Scientist: The target is the HigA family addiction module antidote protein from Silvanigrella aquatica.

Target sequence: MYKSETFISMPTSGWEVNVKPVSPGEILQEEFLKPFRMSQSQLAKILSCDVKTINKICNGRSSITARTALGFAKVFGTSPEFWLQLQIATDLWAERNREEKIA

Starting nanobody, numbered sequentially along the chain: QVQLVESGGGLVQAGGSLRLSCAASGRTFRIRLVGWFRQAPGKEREIVGAIMASLDSAYYADSVRGRVTISRDYAQNTVYLQMNSLKPEDTAVYYCAAFASSPNGSYSSRGFKVYWGQGTQVTVSS

Modelled complex:
């Protein structure tokens, strides 16, 4: 096993790297909907929600809520936490990069 | 690895019925979502319907609503597409696709993969 100081390529401080995380909407569209050839409209019908809700999530205009996280978990078999953790990472990155203050 | 094998296709008269099967192998994976798709010559592949493991319902495309039923046999790891009142417009190669998770991957997008079968031909004569 390599020493952590010598080979810290993926440390717990990885979120301090100034690289925008992949949003939950991007993950939904690119890793779930597109490969399964499911449209946003079809997902909305399955979840009995307005297609605008799915569209806003995919475009980053709305956050993942507990309700939508539970819905996606039921459809795709993820945990609901999977979606919420992606949202947390996105929100924290956005906030850290929006408030650049002169220290 | 998950392998999906479709069967049950063939030639059938208009108004007839067929039952397609999608058998999955890959005992270390959990099948979460199974969809049936079809592709007619020169057309884009389109969804016919889908069944979810955690929901007790199936989705059906408008073009087939009322004429198809998707069911699942968990013991045989097989999903069925029962098609009734078949029309010449239903002629296509039918594919199953499965959204599956590895045993330890429920918290990562890399723990989920989509698998496609090779397809089975359905031909509906007029």
């Amino acid at each position: 096993m390599y020493k952590s100081e010598t080979f810290i390529s993926m440390p717990t401080s990885g979120w301090e790297v100034n690289v925008k995380p992949v949003s939950p909407g991007e993950i939904l569209q690119e890793e779930f909907l597109k490969p399964f050839r499911m449209s946003q409209s079809q997902l909305a019908k399955i979840l009995s929600c307005d297609v605008k809700t799915i569209n806003k999530i995919c475009n980053g205009r709305s956050s993942i809520t507990a309700r939508t996280a539970l819905g996606f978990a039921k459809v795709f078999g993820t945990s609901p936490e999977f979606w919420l953790q992606l949202q947390i990472a996105t929100d924290l990155w956005a906030e850290r990069n929006r408030e650049e203050k002169i220290a | 690895q998950v392998q999906l094998v479709e069967s049950g296709g063939g030639l059938v008269q208009a108004g007839g019925s067929l039952r397609l099967s999608c058998a999955a192998s890959g005992r270390t994976f959990r099948i979460r979502l199974v969809g049936w798709f079809r592709q007619a010559p020169g057309k884009e592949r389109e969804i016919v319907g889908a069944i979810m493991a955690s929901l007790d319902s199936a989705y059906y495309a408008d073009s087939v609503r009322g004429r198809v039923t998707i069911s699942r046999d968990y013991a045989q790891n097989t999903v069925y597409l029962q098609m009734n009142s078949l029309k010449p417009e239903d002629t296509a190669v039918y594919y199953c696709a499965a959204f599956a998770s590895s045993p330890n991957g429920s918290y990562s997008s890399r723990g989920f993969k989509v698998y496609w079968g090779q397809g089975t031909q359905v031909t509906v004569s007029s």

All structures here, and all verdicts on binding, are computed rather than measured.

Does A53I/A58T/N104D/S109P weaken the binder's interaction with the target?

Colleague: Yes, it is predicted to, so the starting design stays. Pro109 in CDR3 adds target Ile27 to the Phe82 contact that serine makes, and binder Tyr107 also reaches Phe82, while binder Phe112 loses target Gly77. The other substituted positions make no steady contact, so the loss has no clear explanation.

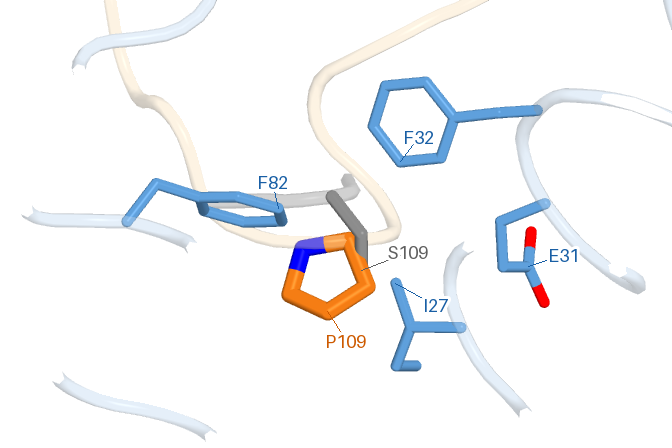
S109P near target Ile27 and Phe82, with the old side chain gray, the new one orange and target residues blue. Here and below, any dashes link polar atoms that lie close in one sampled model; some don't hold up in repeat predictions, and the text doesn't count them.

Scientist: Is binding gained or reduced with R32T/M52D/A97T/F112N?

Colleague: Sharply reduced, by prediction, with no reliable binding pose. In the current lead, Met52 lies against target Ile46 and Val75, Ala97 against Phe36, and Phe112 against Phe32. Polar replacements probably suit these greasy surfaces poorly, though none is tested alone.

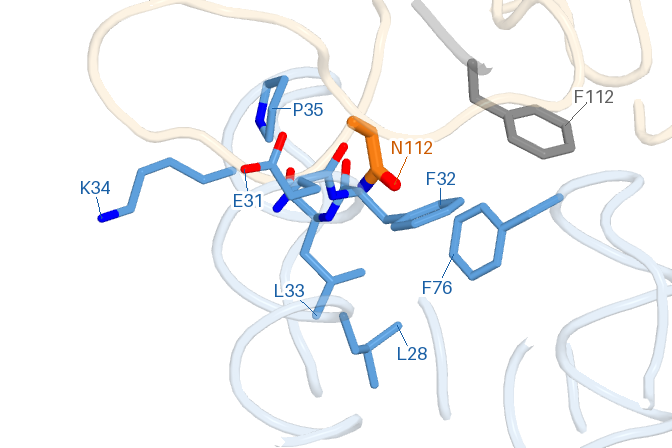
F112N near target Phe32 and Phe76, overlaid on the lead's pose.

Scientist: Would you keep L33K/V34L/S106T/V114L or drop it?

Colleague: Drop it; predicted binding suffers badly, and the pose becomes uncertain. Binder Leu33 normally rests on target Phe36 and Phe76. Lysine there would bring a charge between aromatic rings, which makes it a plausible culprit.

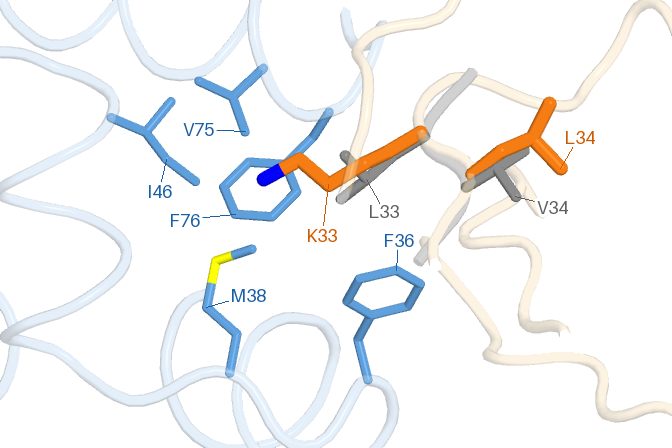
L33K/V34L near target Phe36 and Phe76, overlaid on the lead's pose.

Scientist: Say we engineer L33F/G35S into the binder. Gain, loss or no real change?

Colleague: A large predicted loss, again without a trustworthy pose. Phenylalanine keeps position 33 hydrophobic but enlarges it, and serine adds a side chain where Gly35 grazes target Phe36. This part of CDR1 may have little spare room.

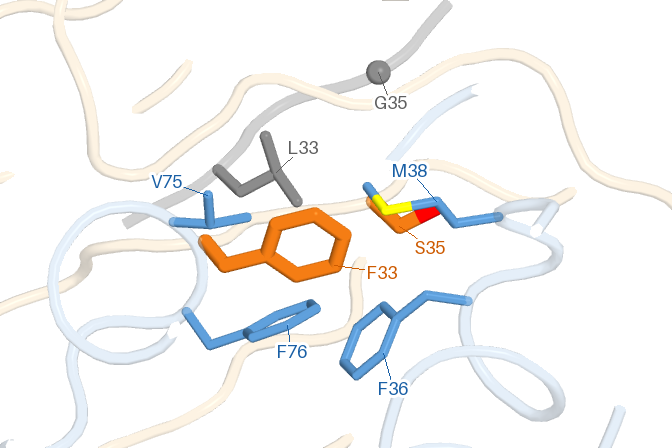
L33F/G35S near target Phe36 and Phe76.

Scientist: Does R32N/F99L/N104S/S109P weaken the interaction?

Colleague: No, the modelled interaction tightens, and this becomes the current lead. Asn32 keeps arginine's contacts with target Phe76 and Gly77. Leu99 holds target Phe32 and Phe76 but gives up Phe36. Pro109 reaches target Ile27, and binder Phe112 gains Phe82, perhaps extending the hydrophobic seal. Proline also appears in the losing first step, so it doesn't guarantee a gain.

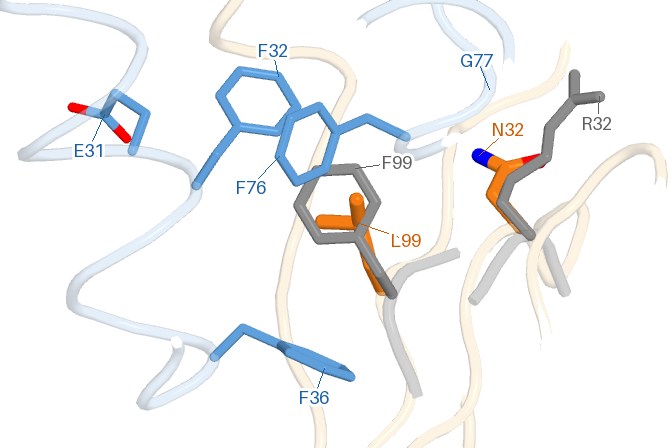
F99L and R32N near target Phe32, Phe36, Phe76 and Gly77.

Scientist: Is binding gained or reduced with Y59V/Y107F/S108T/F112H?

Colleague: Greatly reduced in the prediction, which finds no convincing pose. Binder Tyr59 spans target Gln42, Lys45 and Ile46, probably too far for valine. Histidine is also more polar than Phe112, which sits against target Phe32 and Phe82. Either could contribute.

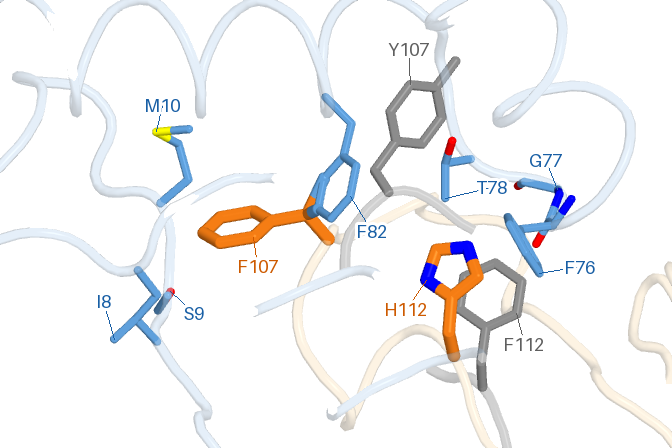
F112H and Y107F near target Thr78 and Phe82.

Scientist: Keep or drop A53L/S54A?

Colleague: Drop it; computed binding falls steeply and the pose is unresolved. Binder Ala53 has no steady contact and Ser54 only brushes target Lys74, so contacts explain little. Added bulk or the missing hydroxyl might disturb CDR2's shape.

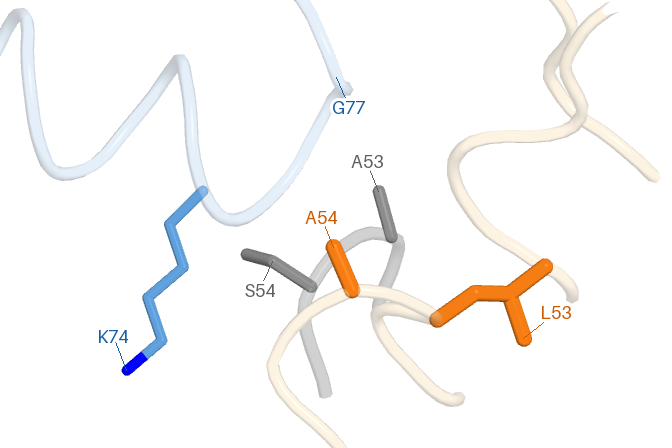
S54A and A53L near target Lys74 and Gly77, overlaid on the lead's pose.

Scientist: Say we introduce G35Q/S54R/Y59F/L99K. Gain, loss or no change?

Colleague: A heavy predicted loss, with no dependable pose. Lys99 replaces a leucine lying on target Phe32 and Phe76, Arg54 brings positive charge near target Lys74, and Gln35 may crowd Phe36. With so many suspects, the loss of binder Tyr59's hydroxyl can't be judged.

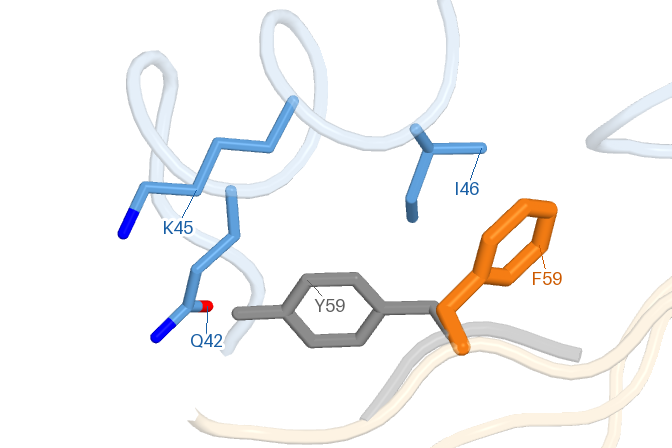
Y59F near target Gln42, Lys45 and Ile46, overlaid on the lead's pose.

Scientist: Does F112H/V114I weaken the interaction?

Colleague: Yes, severely, according to the prediction. His112 keeps target Phe32 and Thr78 but loses Gly77 and Phe82. Ile114 touches target Pro35 and Phe36 as valine does, yet binder Trp116 loses its hydrogen bond to Pro35's backbone. Poorer hydrophobic cover and a nudge from the larger isoleucine are both plausible.

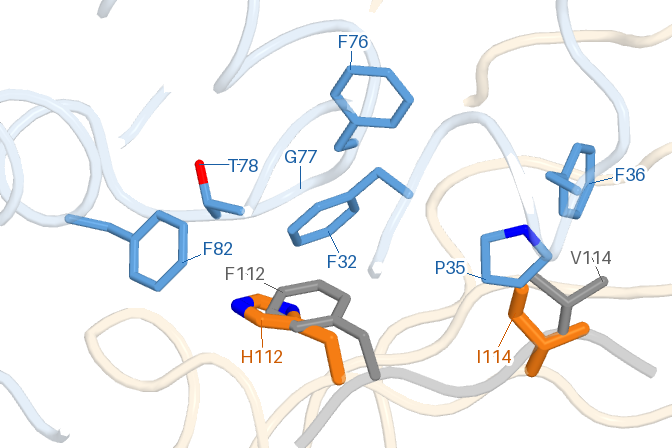
F112H/V114I near target Phe32, Pro35, Phe36 and Phe82.

Scientist: Gained or reduced with Y107D/R110E?

Colleague: Gained, by prediction, and both substitutions enter the current lead. Position 107 trades packing against target Ser79 for a faint touch on Phe82, and position 110 has no steady contact either way. CDR3 becomes more negative, which may matter, but the contacts don't account for the gain.

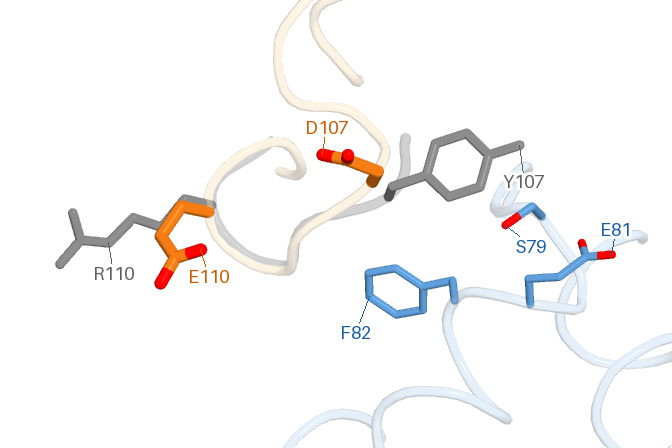
Y107D/R110E near target Ser79, Glu81 and Phe82.

Scientist: Would you keep N32V/L99M?

Colleague: Drop it; predicted binding suffers greatly. Both new residues touch the same target residues as before, and binder Arg30 even gains a hydrogen bond to target Gly77's backbone. However, binder Trp116 loses its bond to target Pro35 and its contact with Phe36, suggesting that the nanobody sits slightly differently.

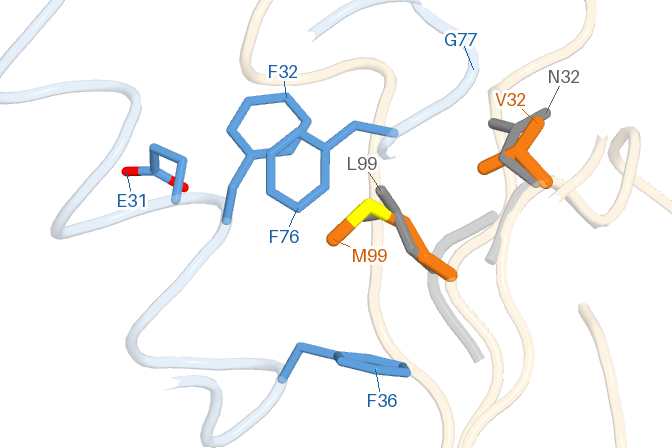
L99M and N32V near target Phe32, Phe76 and Gly77.

Scientist: Say we make N32L/M52Y. Gain, loss or neither?

Colleague: A large computed loss, with no credible pose. A rigid tyrosine may not fit where flexible Met52 meets target Ile46 and Val75. Leucine also removes binder Asn32's polar amide from beside target Phe76 and Gly77.

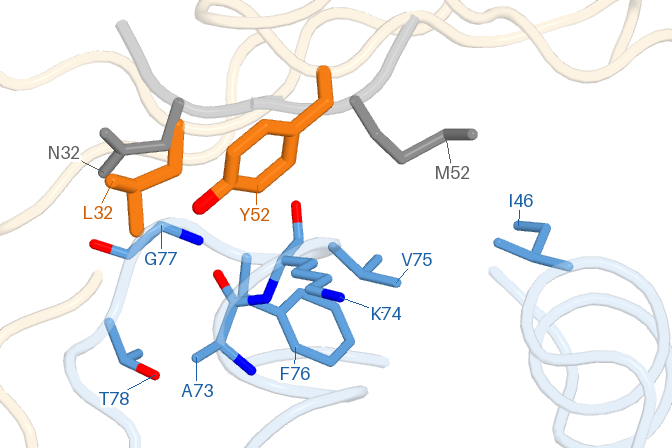
M52Y and N32L near target Ile46, Val75 and Phe76, overlaid on the lead's pose.

Scientist: Does N32Q/L55W/A97W/P109L weaken the interaction?

Colleague: Yes, drastically in the model, and no clear pose emerges. Every substitution adds bulk at an existing contact. The biggest jump is from alanine to tryptophan at position 97, directly against target Phe36, so crowding is a reasonable guess.

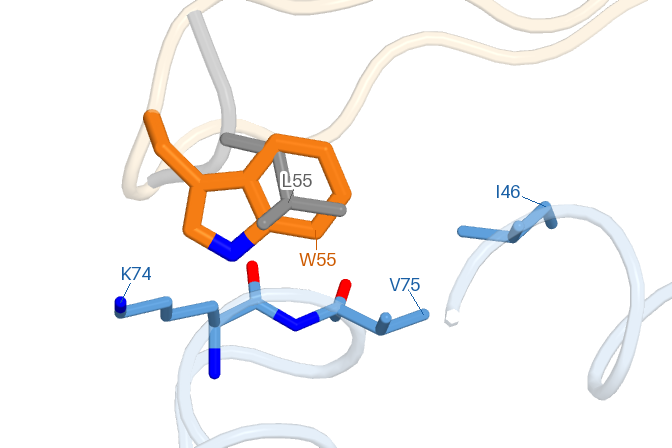
L55W near target Ile46, Lys74 and Val75, overlaid on the lead's pose.

Scientist: Is binding gained or reduced with R30Q/V34Y/A97M/V114M?

Colleague: Predicted binding is much reduced, and the pose is again uncertain. Binder Val34, Ala97 and Val114 all border target Phe36, and all three grow. That ring probably needs the space these small residues leave.

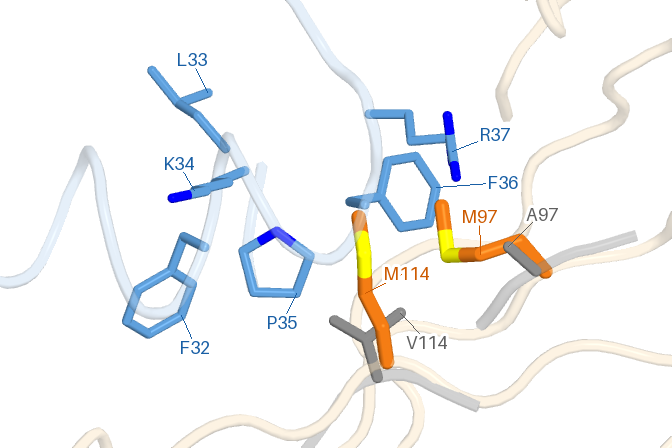
V114M and A97M near target Pro35 and Phe36, overlaid on the lead's pose.

Scientist: Keep or drop L55D/V114T?

Colleague: Keep it; predicted binding improves, making this the current lead. Threonine, about valine's size, preserves the contacts with target Pro35 and Phe36. Asp55 gives up leucine's packing on target Lys74, though its charge may suit that neighborhood. Binder Ser54 regains a hydrogen bond to Lys74's backbone, Leu99 reaches target Phe36, and Ile47 meets target Gln42. Neither substitution can take sole credit.

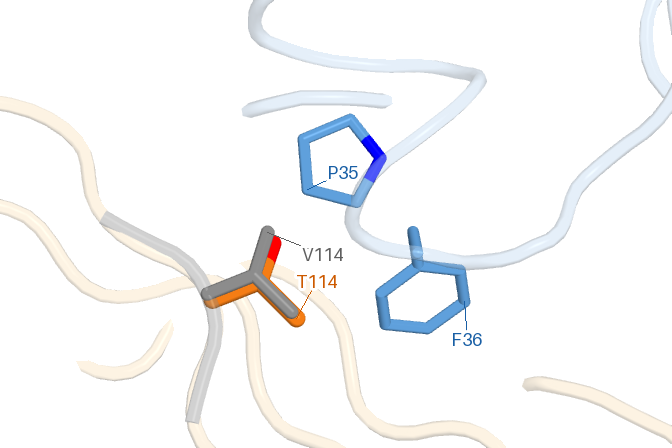
V114T near target Pro35 and Phe36.

Scientist: Say we add L99I/P109I. Gain, loss or no real change?

Colleague: No real predicted change, so the lead stands. Ile99 touches the same three target phenylalanines as leucine, and Ile109 adds target Glu31 to Ile27 and Phe82. Binder Asp107 gains a hydrogen bond to target Ser79, while Phe112 swaps Phe82 for Gly77. Both positions seem to tolerate isoleucine.

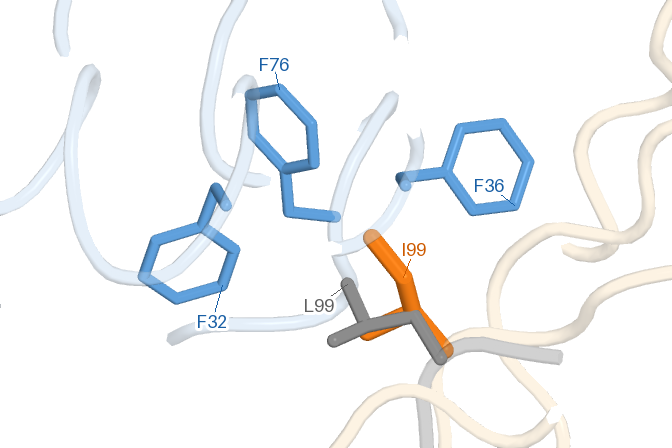
L99I near target Phe32, Phe36 and Phe76.

Scientist: Does L99K/D107H weaken the interaction?

Colleague: Yes, the prediction is far weaker, with no settled pose. His107 removes a negative charge at the edge, but the likelier problem is burying Lys99 among target Phe32, Phe36 and Phe76. Both variants carrying that lysine fare badly.

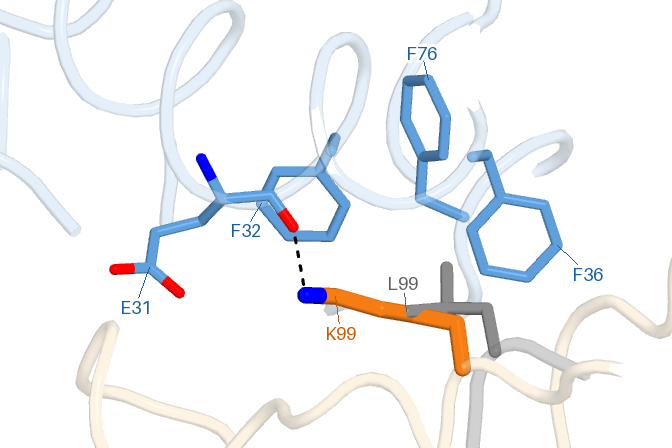
L99K near target Phe32, Phe36 and Phe76.

Scientist: Gained or reduced with R30S/V34D?

Colleague: Neither; predicted binding is about the same, and the lead stays. Ser30 loses only a glancing contact with target Gly77, and Asp34 skims target Phe36 as valine does. These positions appear peripheral enough to accept the changes.

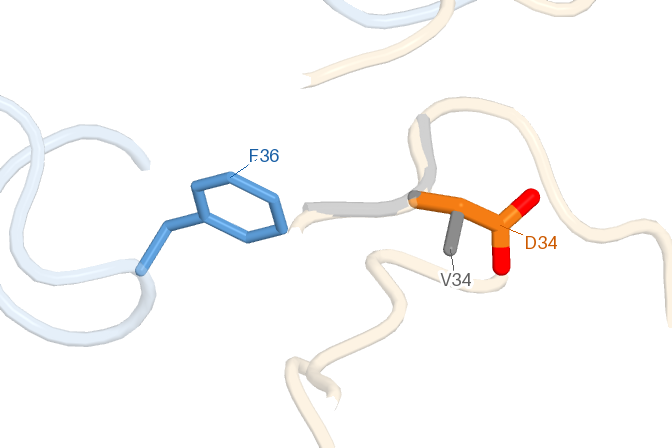
V34D near target Phe36.

Scientist: Which design comes out best overall?

Colleague: The one carrying R32N/L55D/F99L/N104S/Y107D/S109P/R110E/V114T. It is predicted to bind far better than the start, with a confidently modelled interface.

Final sequence: QVQLVESGGGLVQAGGSLRLSCAASGRTFRINLVGWFRQAPGKEREIVGAIMASDDSAYYADSVRGRVTISRDYAQNTVYLQMNSLKPEDTAVYYCAALASSPSGSDSPEGFKTYWGQGTQVTVSS

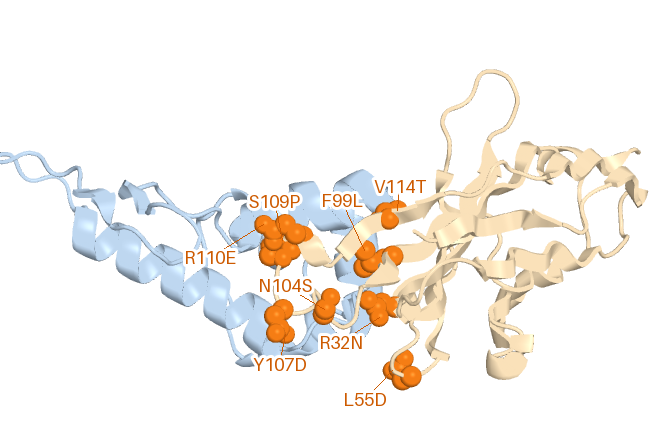
The final complex, with the target pale blue, the binder pale orange and side chains that differ from the start as orange spheres.

Scientist: What does this target want from a binder?

Colleague: The predictions favor snug hydrophobic cover for target Phe32, Phe36, Phe76 and Phe82. On the binder, that means leucine at 33, leucine or isoleucine at 99, proline or isoleucine at 109, and phenylalanine at 112. Small residues are favored around target Phe36: binder Gly35, Ala97, and threonine or valine at 114. Binder Met52 and Tyr59 cover the patch around target Ile46, and framework Phe37 lies against target Phe36 and Arg37.

Polar contacts line the rim. Binder Asn32, Ser54 and Trp116 hydrogen-bond to the backbones of target Phe76, Lys74 and Pro35, respectively, and binder Asp62 forms a salt bridge with target Lys45. Acidic residues at binder positions 55, 107 and 110 accompany predicted gains.

The predictions argue against lysine at 33 or 99, polar replacements for Phe112, extra bulk around target Phe36, and changes that dislodge binder Trp116. Because every step combines substitutions, these single-position preferences remain inferences.